# A nanobody against the exposed strands of a cupin barrel

The nanobody covered a strand on the surface of its target, the Cupin 2 conserved barrel domain protein from Pseudomonadota, together with a neighbouring loop and residues near both ends of the chain. This surface offered backbone groups for pairing, small hydrophobic patches and charges of both signs.

Target sequence: MHRDEFLAALSSEGFNEVVTVTREPNVALDLHAHPFEAKALILEGNLTIRTGRTDDDARTYSAGDVFHLAANIEHSEQYGPEGVSYLVGRK

Starting nanobody sequence: QVQLQESGGGLVQAGDSLRLSCAASGRTFSIKAMGWFRQAPGKEREFVAGIVISDRSLHYADFVKGRFTISRDNVKNTVYLQMNSLKPEDTAVYYCAAGGNDDGYWGLGDMDYWGQGTQVTVSS

All structures and outcomes described here were computed, and none was measured experimentally.

In the starting model, binder Leu58 and Tyr60 formed backbone hydrogen bonds with target Thr22 and Thr20, respectively. Asp55 and Arg56, in the binder's CDR2 loop, made salt bridges with target Arg23 and Glu24, while CDR3 reached target Phe36 and Arg90. Each variant was built on and compared with the baseline, the best design up to that point.

## The paired strand and the CDR3 contact patch

Against the target, the L58I form was predicted to perform worse than the baseline. Binder Leu58 had paired with target Thr22, whereas the isoleucine variant could not be placed reliably. Because the original bond involved only backbone atoms, the contacts did not explain the loss.

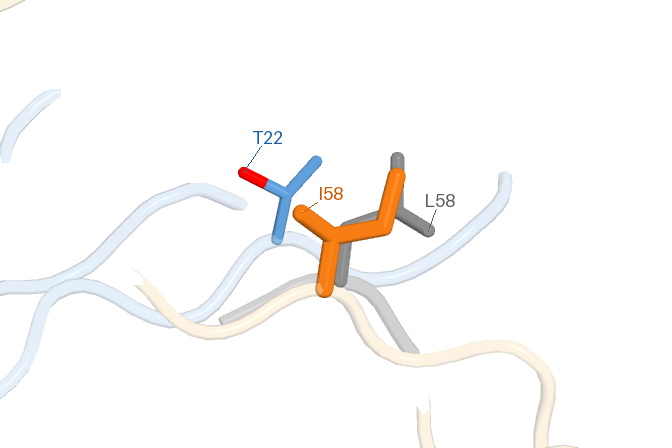
The L58I change beside target Thr22, with the old side chain in gray, the new one in orange and target residues in blue. Throughout, dashed lines are the polar contacts of just the one model drawn; the description keeps to bonds found in a majority of the models.

Benchmarked against the baseline, the D55E/Y105F variant ranked about equally for predicted binding. Binder Glu55 preserved the salt bridge with target Arg23, and binder Phe105 still lay against target Phe36 and Arg90 while also reaching Lys91. Retaining the charge and the aromatic ring apparently sufficed.

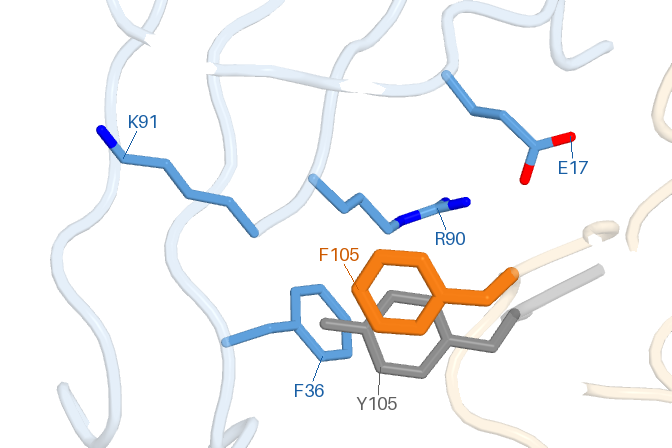
The Y105F change with target Glu17, Phe36, Arg90 and Lys91.

Within the binder, the L58S and G104A changes together decreased predicted affinity. The original residues had made backbone hydrogen bonds to target Thr22 and Arg90, but the variant had no dependable binding mode, and neither change could be blamed alone.

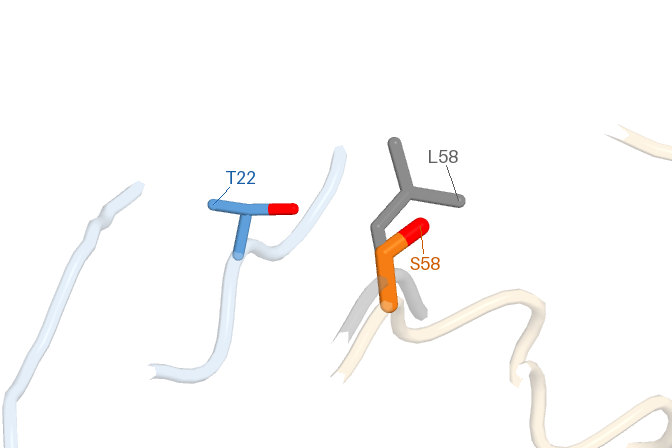
The L58S change beside target Thr22.

The Y105E form was modelled to perform on a par with the baseline. Glutamate gave up the tyrosine's contacts with target Phe36 and Arg90 and brought a negative charge near target Glu17. The contacts did not explain why this was tolerated.

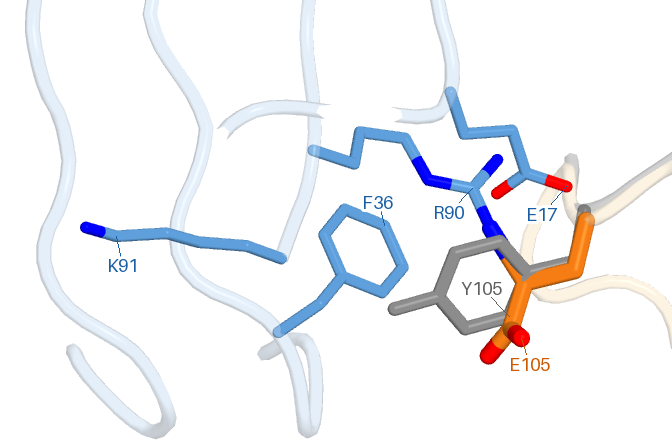
The Y105E change with target Glu17, Phe36, Arg90 and Lys91.

The L58Y/G104P variant ranked about level with the baseline for computed binding. Binder Tyr58 kept the backbone pairing, rested against target Thr22 and Glu24, and hydrogen-bonded to the latter. Binder Pro104 retained the backbone bond to target Arg90, and binder Asp103 settled against target Phe36. These added contacts brought no net gain.

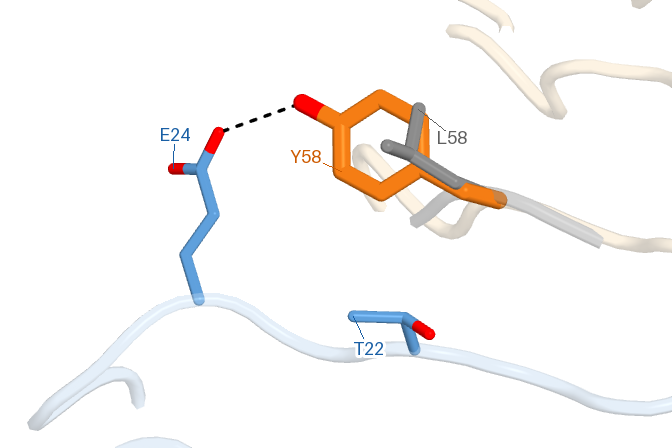
The L58Y change with target Thr22 and Glu24.

The L58T change lowered the binder's expected affinity. The pairing with target Thr22 gave way to an uncertain placement. Threonine, like isoleucine, branches next to the backbone, which may suit this position poorly even though such residues generally favor strands.

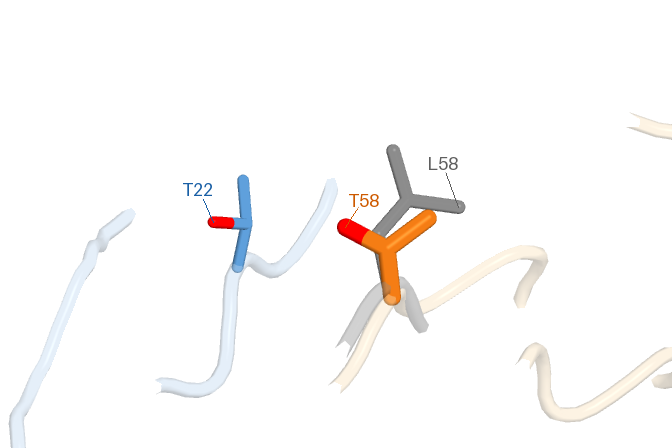
The L58T change beside target Thr22.

Against the target, the L58Y/D103E form was predicted to perform better, and it became the baseline. Binder Tyr58 again added contacts with target Thr22 and Glu24. Where binder Asp103 had only grazed target Phe36, the longer Glu103 hydrogen-bonded to target His34, although binder Ser57 lost its hydrogen bond to target Arg23. Greater reach at both changed positions plausibly helped, but neither change was tested alone.

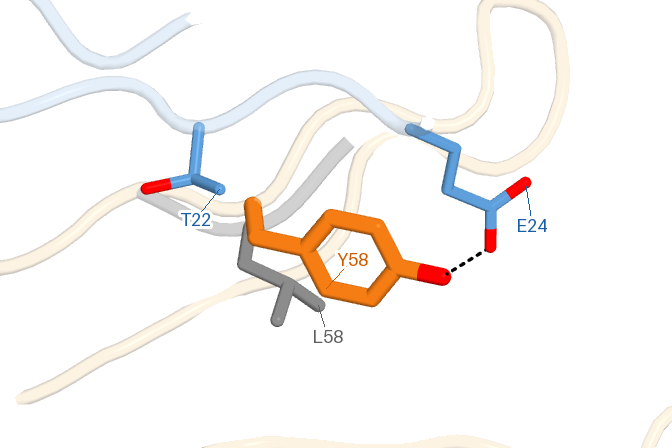
The L58Y change with target Thr22 and Glu24.

## The CDR2 salt bridges and the loop around target Phe36

Benchmarked against this baseline, the D55E/R56M/S57V/Y105W variant ranked far lower for predicted binding. The replaced residues had contacted target Arg23, Glu24, Leu29 and Phe36, and no reliable complex emerged without them. Methionine could not reproduce the salt bridge of binder Arg56, one possible cause among several.

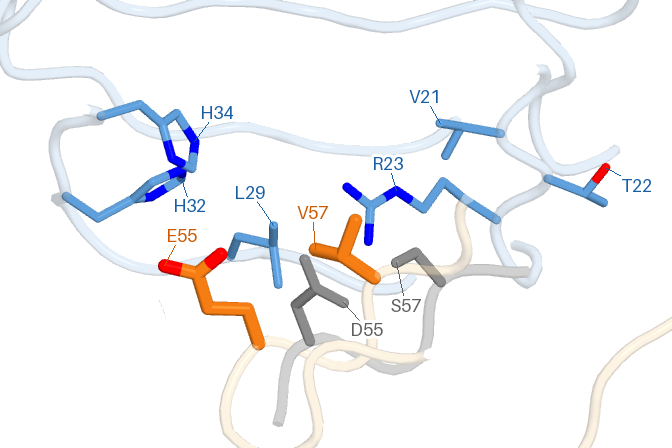
The D55E and S57V changes with target Val21, Thr22, Arg23, Leu29, His32 and His34.

Together, R56K, S57D, G104L and Y105F greatly decreased modelled affinity. Contacts with target Glu24, Arg23, Arg90 and Phe36 could no longer be assigned with confidence. Lysine conserved the positive charge at binder position 56, so that charge was evidently insufficient in this combination.

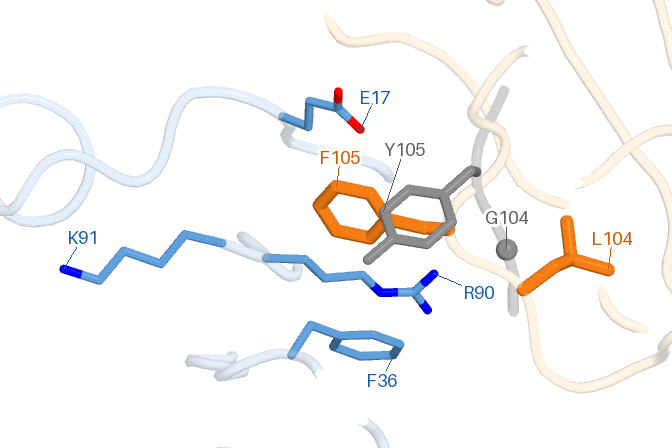
The Y105F and G104L changes with target Glu17, Phe36, Arg90 and Lys91.

The R56G/Y58T form was predicted to perform far worse than the baseline. Binder Arg56 and Tyr58 had both held target Glu24, through a salt bridge and a hydrogen bond respectively. Removing both side chains may explain why the variant found no settled position.

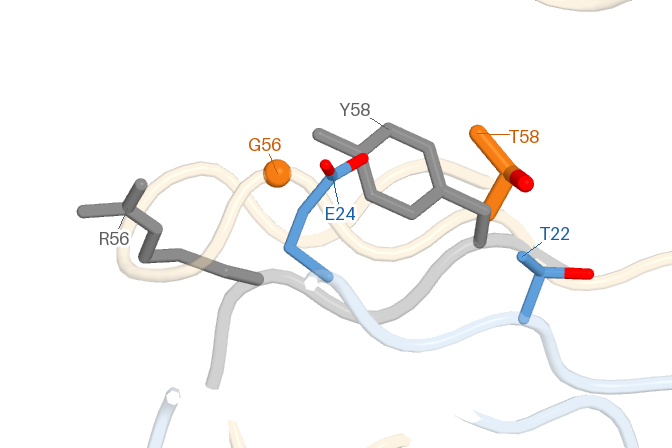
The Y58T and R56G changes with target Thr22 and Glu24.

The D55F/S57Y/G104Y/Y105A variant ranked far below the baseline for computed binding. It removed the acid paired with target Arg23 and the ring resting on target Phe36, while placing aromatic groups at formerly small positions. Its placement was unreliable, leaving lost contacts and crowding as conjectures.

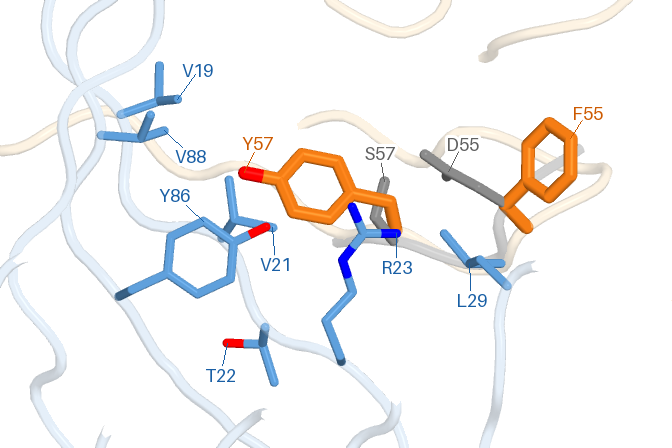
The S57Y and D55F changes, laid onto the earlier design's pose, with target Val19, Val21, Thr22, Arg23, Leu29, Tyr86 and Val88.

Within the binder, the G104S change decreased predicted affinity. Serine kept glycine's backbone bond to target Arg90, and binder Ser57 regained its hydrogen bond to target Arg23. Nothing in these contacts accounted for the decline.

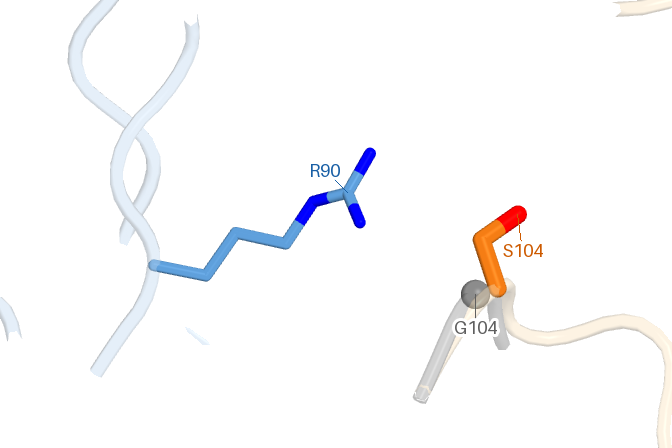
The G104S change beside target Arg90.

The D55Y/H59Q/G104Y/Y105F form was modelled to perform worse than the baseline. The nanobody shifted, and its Tyr55 met target Glu24 and Val27 instead of bridging to Arg23. Binder Gln59 stayed on target Val21, and binder Tyr104 lay against target His34 and Phe36, while binder Phe105 had no stable partner. Binder Arg56 and Ser57 gained hydrogen bonds along the target strand, but these apparently did not offset the losses, which included the bonds from binder Tyr58 to target Glu24 and from binder Glu103 to target His34.

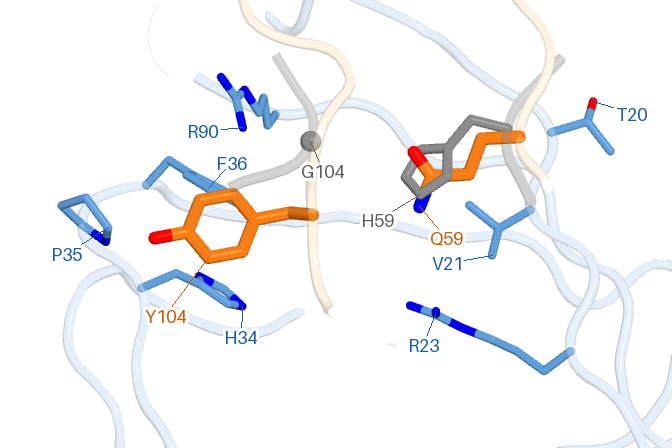
The H59Q and G104Y changes with target Thr20, Val21, Arg23, His34, Pro35, Phe36 and Arg90.

## CDR3 and the surface around target Glu17

The S57G/E103N/G104S/Y105R variant ranked higher for predicted binding and became the baseline. Binder Arg105 kept tyrosine's contact with target Phe36, extended along target Arg90 and Glu17, and formed a salt bridge with the latter. Binder Ser104 added contact with target Phe36, and the backbone of binder Trp106 bonded to target Glu17. Binder Gly57 and Asn103 only brushed the surface, and binder Asp110 now lay near the like charge of target Glu17. The new salt bridge was a plausible contributor, though not isolated, and G104S was carried forward despite having been unfavorable alone.

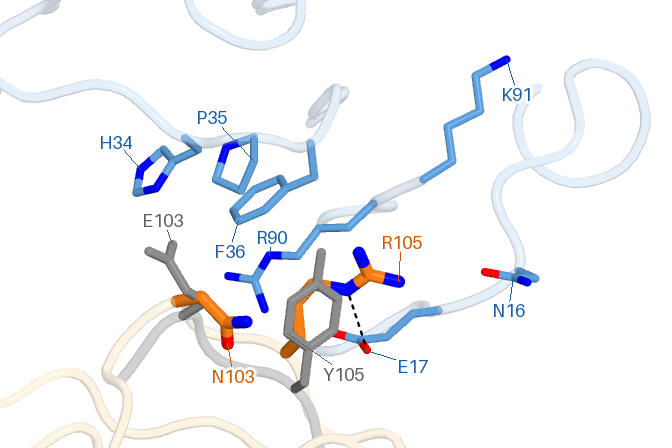
The Y105R and E103N changes with target Asn16, Glu17, His34, Pro35, Phe36, Arg90 and Lys91.

The D110Y change increased the binder's expected affinity and was retained in the baseline. Binder Tyr110 made no persistent target contact, so the benefit probably came from removing a negative charge near target Glu17. Binder Arg105 also gained a hydrogen bond to target Asn16.

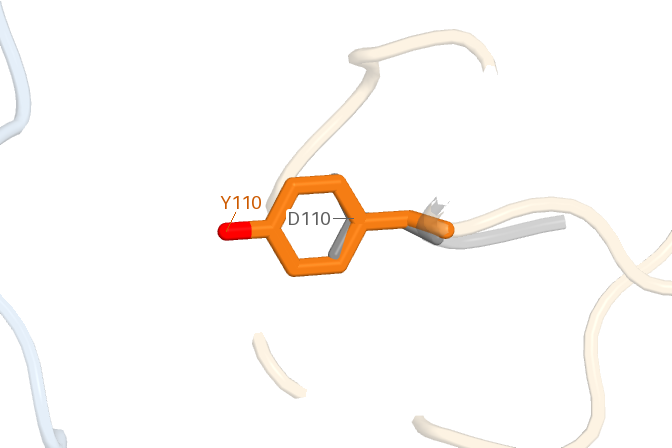
The D110Y change, with no target residue close enough to be drawn.

Against the target, the R56L/R105D form was predicted to perform far worse than the baseline. It removed the arginines that bridged to target Glu24 and Glu17, and yielded no trustworthy complex. Losing charge pairs in both loops was the likely cause, although their shares could not be separated.

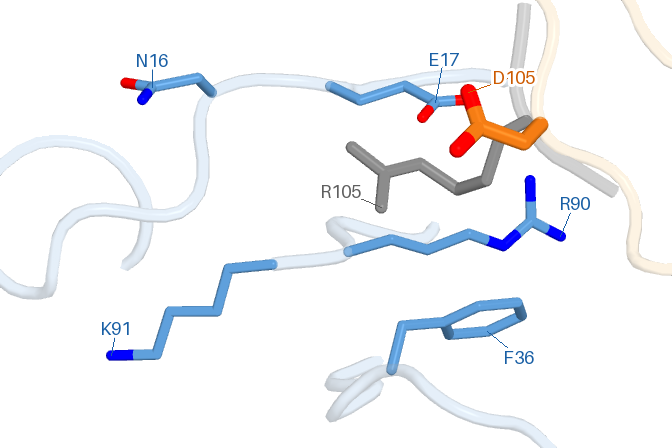
The R105D change with target Asn16, Glu17, Phe36, Arg90 and Lys91.

## The interface as a whole

The best design carried S57G, L58Y, D103N, G104S, Y105R and D110Y relative to the start. It ranked far above the starting nanobody for predicted binding, and its interface was modelled with confidence.

Final nanobody sequence: QVQLQESGGGLVQAGDSLRLSCAASGRTFSIKAMGWFRQAPGKEREFVAGIVISDRGYHYADFVKGRFTISRDNVKNTVYLQMNSLKPEDTAVYYCAAGGNDNSRWGLGYMDYWGQGTQVTVSS

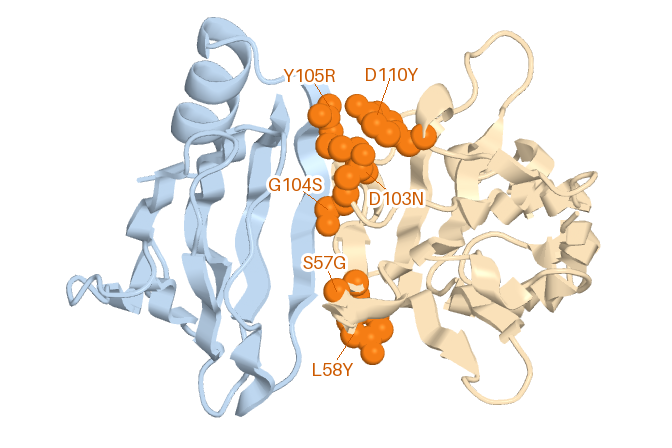
The final complex, with the target in pale blue, the binder in pale orange and side chains that differ from the start as orange spheres.

The predictions favored a binder that paired its backbone with target Thr20 and Thr22 through positions 60 and 58, with binder Phe47 and His59 covering target Val19 and Val21. Tyrosine at position 58 also reached target Glu24. Complementary charges surrounded this core: binder Asp55, Arg56, Asp62 and Arg105 faced target Arg23, Glu24, Arg3 and Glu17, respectively. In CDR3, the favored arrangement kept the backbone bond from position 104 to target Arg90, maintained contact with target Phe36 and left position 110 uncharged.

The predictions argued against isoleucine or threonine at binder position 58 and against an acid at position 110. Variants that replaced binder Arg56 or put leucine or tyrosine at position 104 also consistently ranked lower, although those changes were always accompanied by others.